# Reshaping a nanobody against ketopantoate hydroxymethyltransferase

The surface covered by this nanobody combines β-strands and loops, with exposed backbone, hydrophobic side chains and a few charges. It belongs to a sequence from Paenibacillus ketopantoate hydroxymethyltransferase, possibly a single domain of the protein.

Target sequence: MITSAFKNELAEYTAGRITKVSLNSGAYVITAFTVKQVDNGTVTLNYLIPLGAVATVNRVEVKSSTVTISDHPVSIPIATDTLIVQVISVEE

Starting nanobody: QVQLVESGGGLVQAGGSLRLSCAASGFTFSRNIMWWYRQAPGKEREWVAAIVASGSRTWYADSVKGRFTISRDNAKNTVYLQMNSLKPEDTAVYYCNVDVQRGPDSADNYWGQGTQVTVSA

Predicted complex (target, then binder):
């Protein structure tokens, strides 16, 4: 079992590796975050999607310079400037 | 060539006020979110405030909410940070920042040189 201390170290490493969020397979790219922090083995990542960036977010990729860290389908209509709160947990 | 130039920093007593400016060129200012960050000595750069392209929506870090106000003048390609009720903890180099979309899965991030804000007790 991975200890809580080491889970937090892995989360710190993960947060340090995140360079961008890609929406809809690269249609809009975010490199500035309002929050990128680690607490209790969890990375919290907050960012703004402006109105007009994409009509509906269908895919969210969190990336480093070399790999995709997370990738999942969504369905989020963007009718106004939207703050996204995203949580990434390291799991066994 | 994108250029961001911050100004308006200085030395101020706790409780005082400063207004920072960031003059922007080399990109379509009116189509981009503008950001303020700060970095205290020995600390990571942290986000302070953001303002959408139109100026109609703003967001603030909890540590500055109610004290700082971000604004923009799209005719002058300038973003501002009004800092009131300053605390010693606000001492940092303040940077403006922009993400410029360059194409599929590509954006370029640009920083200014920064302006020093020092708040004495």
């Amino acid at each position: 079992m991975i200890t809580s201390a080491f889970k937090n170290e892995l989360a710190e490493y993960t947060a340090g590796r995140i360079t961008k969020v890609s929406l809809n397979s690269g249609a809009y790219v975010i490199t500035a975050f309002t929050v990128k922090q680690v607490d209790n083995g969890t990375v919290t990542l907050n960012y703004l999607i402006p109105l007009g960036a994409v009509a509906t977010v269908n895919r969210v990729e969190v990336k480093s310079s070399t790999v995709t860290i997370s990738d999942h389908p969504v369905s989020i209509p963007i009718a106004t400037d939207t703050l996204i709160v995203q949580v990434i947990s390291v799991e066994e | 060539q994108v250029q961001l130039v911050e100004s308006g920093g200085g030395l101020v007593q706790a409780g005082g006020s400063l207004r920072l400016s960031c003059a922007a060129s080399g990109f379509t200012f009116s189509r981009n979110i503008m950001w303020w960050y700060r970095q205290a000595p020995g600390k990571e750069r942290e986000w302070v405030a953001a303002i959408v392209a139109s100026g109609s929506r703003t967001w603030y870090a909890d540590s500055v909410k109610g004290r700082f106000t971000i604004s923009r003048d799209n005719a002058k390609n300038t973003v501002y940070l009004q800092m009131n009720s300053l605390k010693p903890e606000d001492t940092a180099v303040y940077y403006c920042n922009v993400d410029v979309q360059r194409g599929p899965d590509s954006a370029d991030n640009y920083w200014g040189q920064g302006t020093q804000v020092t708040v004495s007790a």

Residues are numbered sequentially along each chain, without an antibody numbering scheme. Every structure and binding verdict here came from prediction, and none from measurement.

At the start, the binder's CDR3 loop lay along the target's Gly26 to Ala32 stretch and reached its Lys20, Ser22 and Lys63. CDR1 and CDR2 covered the target's Leu48, Pro50 and Asp81, while framework residues met its Phe33 and Thr34. Each variant was made from the best design so far and compared with it.

## 1. R57S

Scoring placed R57S far above the starting design in predicted binding. In CDR2, Arg57 had hydrogen-bonded to target Thr80 and the backbone of target Asp81. Serine instead sat against Asp81 and hydrogen-bonded to it. A short hydroxyl side chain may suit this spot because it can meet the aspartate without a long, flexible chain having to be held still. The mutation was kept.

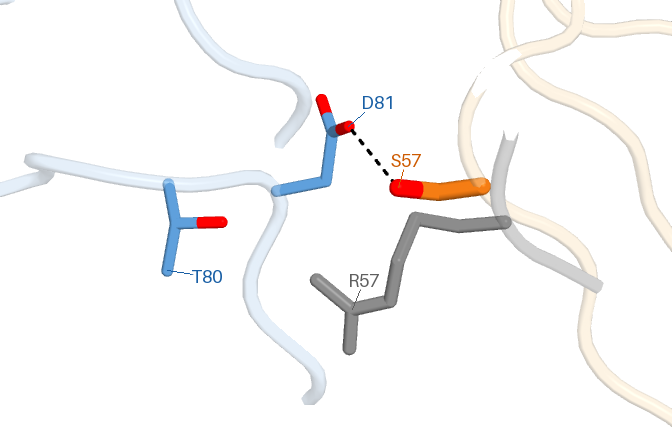
R57S beside target Thr80 and Asp81, with the old side chain gray, the new one orange and target residues blue. In every panel, a dashed line is a polar contact in that particular model; the description keeps to bonds found in a majority of the models.

## 2. D99E

D99E yielded a much looser predicted binder and was dropped. Asp99 in CDR3 had hydrogen-bonded to target Thr31 and to the backbone of Thr31 and Ala32. With glutamate, the nanobody could not be placed reliably. The charge was unchanged, so the extra methylene probably carried the carboxylate beyond its partners.

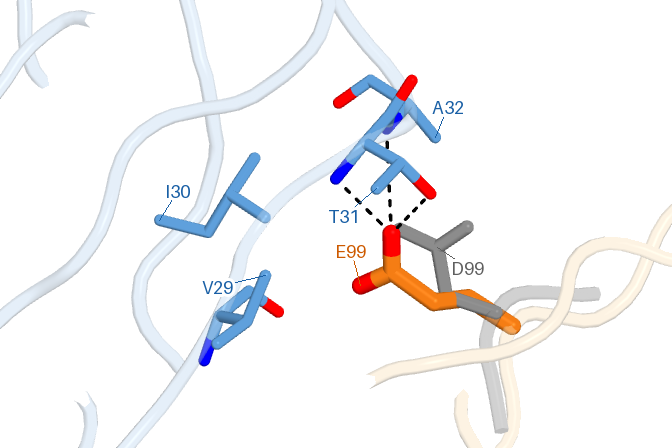
D99E with target Val29, Ile30, Thr31 and Ala32.

## 3. I33V + S57K + D99P + D105G

Scoring I33V + S57K + D99P + D105G suggested essentially unchanged binding, and the set was not adopted. Gly105 in CDR3 lost the aspartate's salt bridges to target Lys20 and Lys63 but kept its backbone hydrogen bonds to Lys20 and Gly26. Pro99 gave up the hydrogen bonds at that position. Meanwhile, Val33 added contact with target Leu48, Lys57 bonded to target Thr80 and the Asp81 backbone, and the binder's Asn109 engaged target Thr31 more closely. Gains may have offset losses.

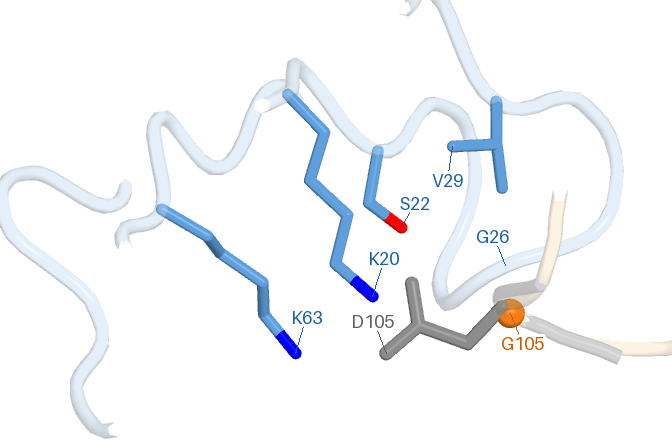
D105G with target Lys20, Ser22, Gly26, Val29 and Lys63.

## 4. Q101L

Carrying Q101L, the nanobody was predicted to bind far less readily, and the mutation was discarded. Gln101 in CDR3 had rested against target Tyr28 and Val29 while hydrogen-bonding to the Val29 backbone. The leucine variant had no dependable binding arrangement. Leucine offers hydrophobic surface but no amide, which suggests that the backbone bond mattered.

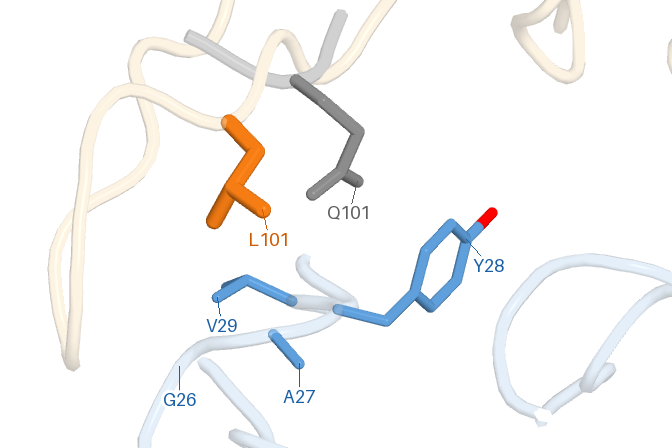
Q101L with target Gly26, Ala27, Tyr28 and Val29.

## 5. W35N + A53P + G55R + P104K

Benchmarked against the best design so far, W35N + A53P + G55R + P104K ranked higher for predicted binding and was carried forward. Trp35 in CDR1 had covered target Ala32, Thr34 and Leu48, whereas asparagine only grazed Ala32. Pro53 brushed target Pro50, Lys104 brushed target Gly26 as proline had, and Arg55 found no steady partner.

Elsewhere, the binder's Ile33, Ser56 and Asp99 gained contacts with target Leu48, Asp81 and Ala32, respectively. Removing the bulky ring may have let its neighbors settle closer, but no single mutation could be credited.

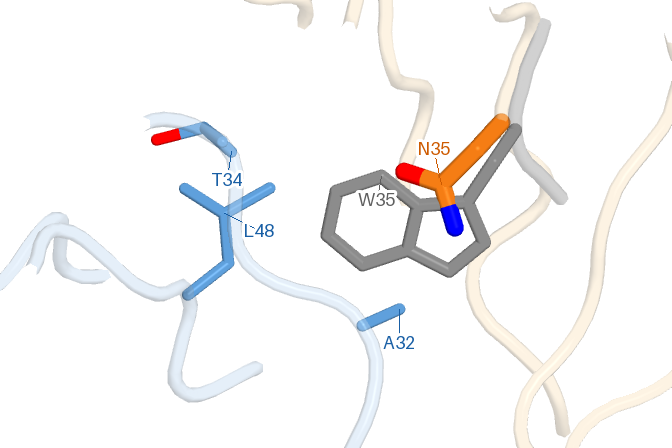
W35N with target Ala32, Thr34 and Leu48.

## 6. S54G + D99S

Following S54G + D99S, the nanobody was expected to bind more tightly, and both mutations were kept. Position 54 in CDR2 had no steady target contact either way. Ser99 retained a hydrogen bond to target Thr31 but lost the aspartate's backbone bonds. The binder's Asn109 now bonded to the Thr31 backbone, while its Ser56 let go of target Asp81. Serine may have spared the cost of burying a charge, although glycine could also have helped by relaxing CDR2.

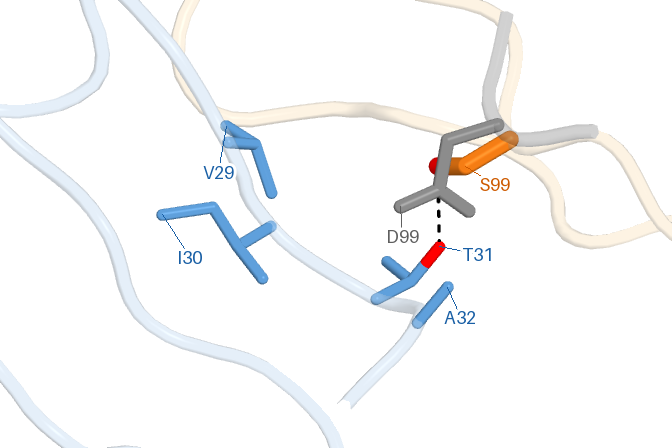
D99S with target Val29, Ile30, Thr31 and Ala32.

## 7. D108T

Scoring put D108T about level with the best design so far in predicted binding, so it was not retained. Both side chains at this CDR3 position only skimmed target Thr31, and an extra hydrogen bond from the binder's Asn109 to Thr31 brought no clear benefit. The charge at this peripheral position appeared dispensable.

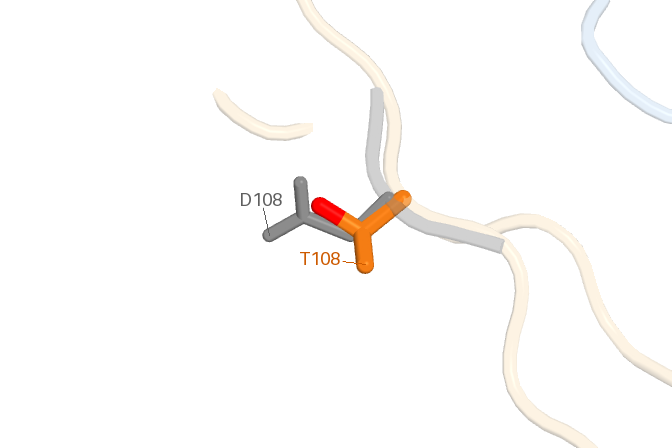
D108T, with no target residue near enough to be drawn.

## 8. W59I

W59I yielded a looser predicted binder and was rejected. Trp59 in CDR2 had spanned target Leu48, Asp81 and Leu83, but isoleucine reached only Leu48. Hydrophobicity alone was apparently insufficient, since covering this patch seemed to take a broad ring.

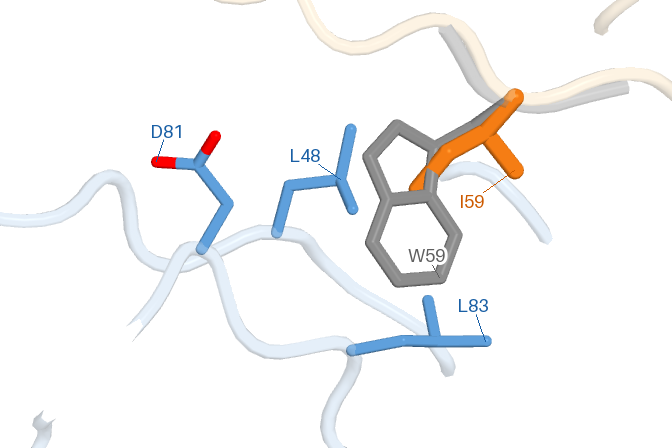
W59I with target Leu48, Asp81 and Leu83.

## 9. I33D

Scoring I33D suggested much poorer binding, and isoleucine stayed. Ile33 in CDR1 had leaned on target Pro50, while the aspartate variant could not be positioned with any certainty. A carboxylate beside Pro50 and Leu48 would probably shed water without finding a polar partner to compensate.

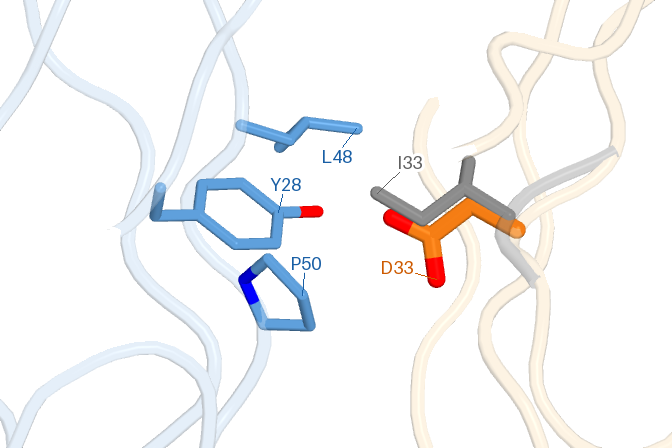
I33D overlaid on the earlier design's pose, with target Tyr28, Leu48 and Pro50.

## 10. N35W + S57R + S99D + K104Y

With N35W + S57R + S99D + K104Y, the nanobody was predicted to bind far less readily, and the set was abandoned. The three restored starting residues recovered many old contacts: Trp35 with target Ala32, Thr34 and Leu48, Arg57 with the Asp81 backbone, and Asp99 with Thr31 and Ala32. However, the binder's Asn109 lost its hold on Thr31, and Tyr104 only skimmed target Gly26 and Ala27, where lysine had by now settled against Gly26. Extra contacts did not guarantee a better prediction.

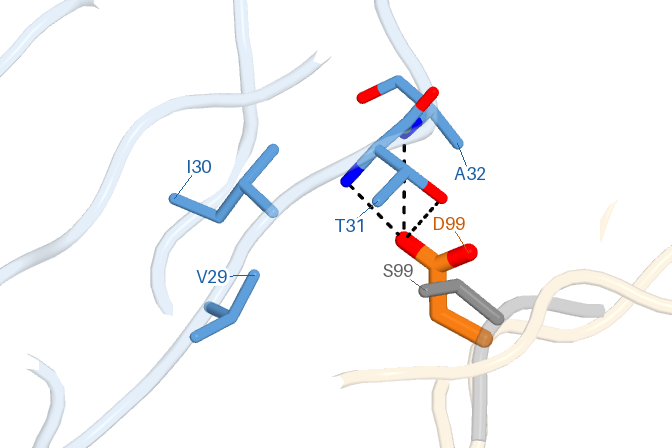
S99D with target Val29, Ile30, Thr31 and Ala32.

## 11. S99Q + A107Q + D108N + N109T

Against the best design so far, S99Q + A107Q + D108N + N109T ranked far lower for predicted binding and was set aside. In CDR3, the two glutamines made new hydrogen bonds to the target backbone at Val29, Thr31 and Ala32. Asn108 made no steady contact, and Thr109 bonded to target Thr31 but no longer to its backbone. The binder's Asp105 also lost its backbone bond to target Lys20, hinting that the longer side chains had displaced the loop.

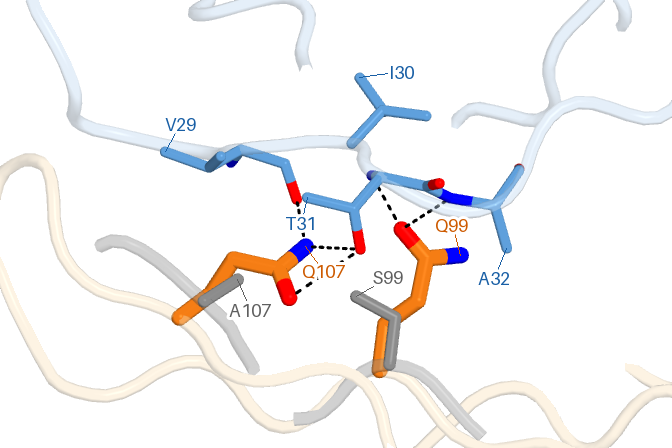
S99Q and A107Q with target Val29, Ile30, Thr31 and Ala32.

## 12. S57T + S99T

After S57T + S99T, the nanobody was expected to bind less tightly, so both serines stayed. The threonines preserved the hydrogen bonds to target Asp81 and Thr31 and added close contact with each. Yet the binder's Trp59 lost target Leu83, and its Asn109 lost the Thr31 backbone bond. One or both added methyl groups may have nudged these neighbors out of place.

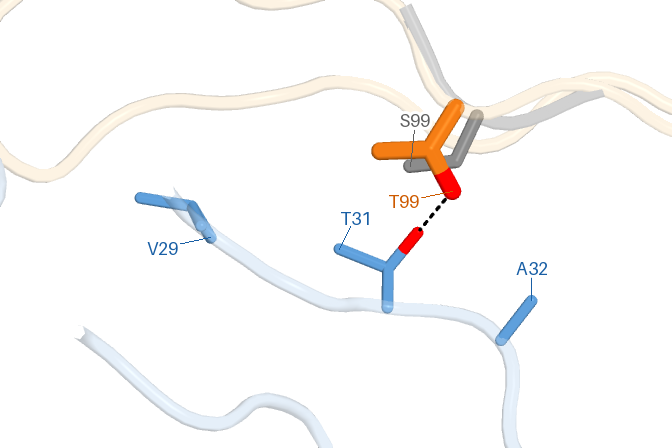
S99T with target Val29, Thr31 and Ala32.

## 13. N35W + P53A + S57R + S99D

Scoring placed N35W + P53A + S57R + S99D far below the best design so far in predicted binding, and it was discarded. Trp35, Arg57 and Asp99 regained their original contacts, while Ala53 lost proline's light touch on target Pro50. The binder's Trp59 slipped off target Leu83, and its Asn109 traded the Thr31 backbone bond and close contact for another bond to that residue. Variant 10 shared three of these reversions, which pointed to that trio as unfavorable. Only position 57 had been compared in isolation.

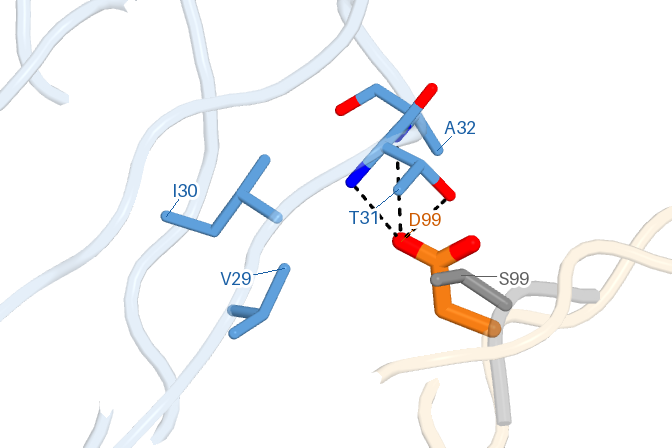
S99D with target Val29, Ile30, Thr31 and Ala32.

## 14. I33L + W59F + Q101M + G103S

I33L + W59F + Q101M + G103S yielded a looser predicted binder and was not kept. Leu33 shifted from target Pro50 to Leu48, and Phe59 fell short of target Leu83. Met101 lay along target Ala27 to Val29 without glutamine's backbone bond, and Ser103 lost a faint contact with target Gly26. The losses at 59 and 101 echoed variants 8 and 4, though their shares could not be separated.

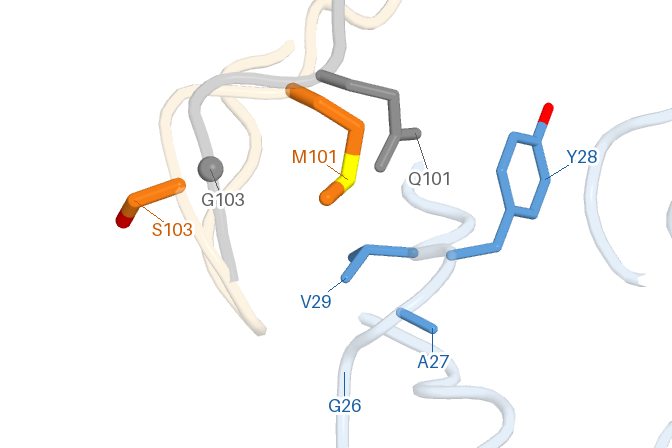
Q101M and G103S with target Gly26, Ala27, Tyr28 and Val29.

## 15. A107V

Scoring A107V suggested much poorer binding, and alanine was retained. Both residues touched target Val29, but with valine the binder lost two hydrogen bonds: one from the Asp105 backbone to target Lys20, and one from Asn109 to the target Thr31 backbone. Both had also disappeared in variant 11, which enlarged this position too. CDR3 probably needed a small residue here to lie close to the target.

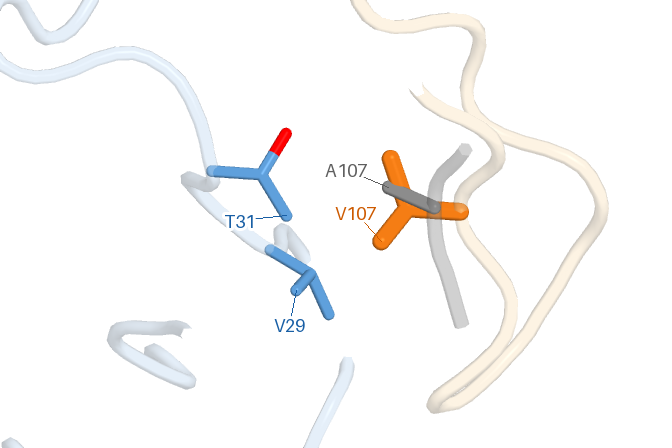
A107V with target Val29 and Thr31.

## 16. S99A + Q101R

Bearing S99A + Q101R, the nanobody was predicted to bind far less readily, and the pair was dropped. No trustworthy arrangement emerged. Alanine removed the hydroxyl that had bonded to target Thr31, while arginine put a longer, charged group where glutamine had met target Tyr28 and Val29. Either could have unsettled CDR3.

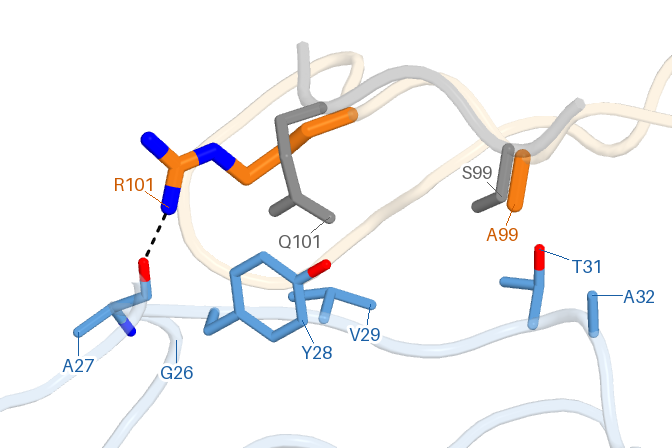
Q101R and S99A with target Gly26 to Val29, Thr31 and Ala32.

## 17. I33Y + A50M + N97W + Q101V

Compared with the best design so far, I33Y + A50M + N97W + Q101V ranked far lower for predicted binding and was rejected. Its placement was too uncertain to read contacts from. Larger side chains replaced Ile33, Ala50 and Asn97, which had lain near target Pro50, Leu48 and Ala32, respectively, so crowding was plausible. Valine also lacked the amide that had bonded to the target's Val29 backbone.

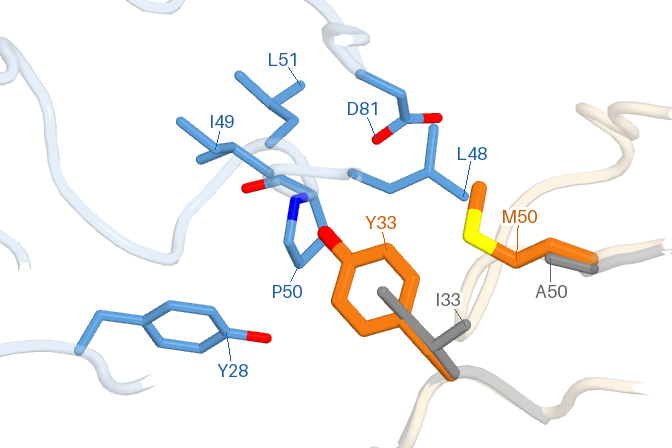
I33Y and A50M overlaid on the earlier design's pose, with target Tyr28, Leu48 to Leu51 and Asp81.

## 18. V52R + D105T

Following V52R + D105T, the nanobody was expected to bind far less tightly, and neither mutation was kept. The complex could not be modelled reliably. Val52 in CDR2 had sat against target Asp81, where arginine may have been too large despite its complementary charge. Threonine could not reproduce Asp105's salt bridges to target Lys20 and Lys63, but variant 3 had lost those without an overall penalty, so the cause remained open.

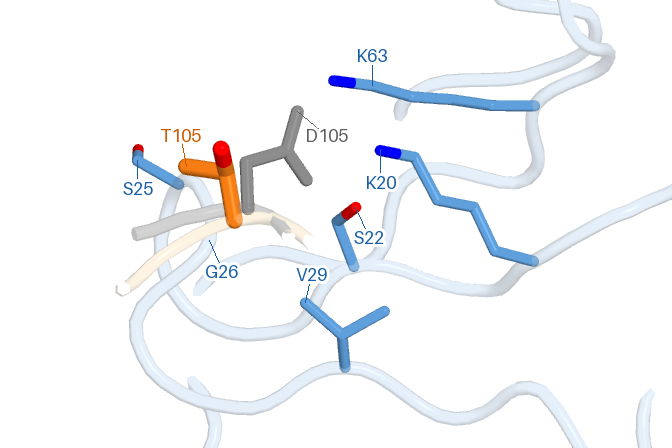
D105T overlaid on the earlier design's pose, with target Lys20, Ser22, Ser25, Gly26, Val29 and Lys63.

## The resulting design

The best design overall was variant 6, carrying W35N + A53P + S54G + G55R + R57S + D99S + P104K. Its predicted binding was far better than that of the starting nanobody, and its interface was modelled with confidence.

Final sequence: QVQLVESGGGLVQAGGSLRLSCAASGFTFSRNIMNWYRQAPGKEREWVAAIVPGRSSTWYADSVKGRFTISRDNAKNTVYLQMNSLKPEDTAVYYCNVSVQRGKDSADNYWGQGTQVTVSA

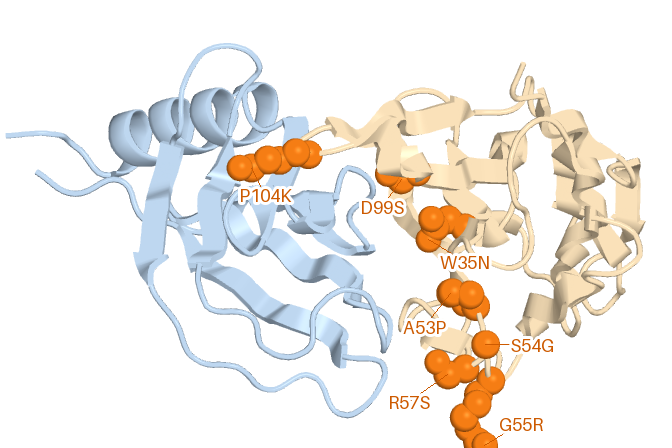
The whole final complex, with the target pale blue, the binder pale orange and side chains that differ from the start as orange spheres.

## What this target wants from a binder

Along the target's Gly26 to Thr31 stretch, the predictions favored a close-fitting CDR3. That meant glutamine at 101 to meet Tyr28 and the Val29 backbone, a small alanine at 107 against Val29, and Ser99 and Asn109 hydrogen-bonding to Thr31. The binder's Asp105 linked target Lys20, Ser22, Gly26 and Lys63, although its charge was not shown to be essential.

Around target Leu48, Pro50, Asp81 and Leu83, they favored a broad tryptophan at 59, a short hydrogen-bonding serine at 57 and a moderate aliphatic residue at 33, with Val52 left in place. Framework Tyr37 and Trp47 held target Phe33 and Thr34 but were never varied.

The predictions argued against an acidic residue at 33, a smaller side chain at 59, extra bulk at 107, long side chains at 99, replacing Gln101, and restoring Trp35, Arg57 and Asp99 together. Overall, they favored side chains that fit without disturbing their neighbors over those that simply added contacts.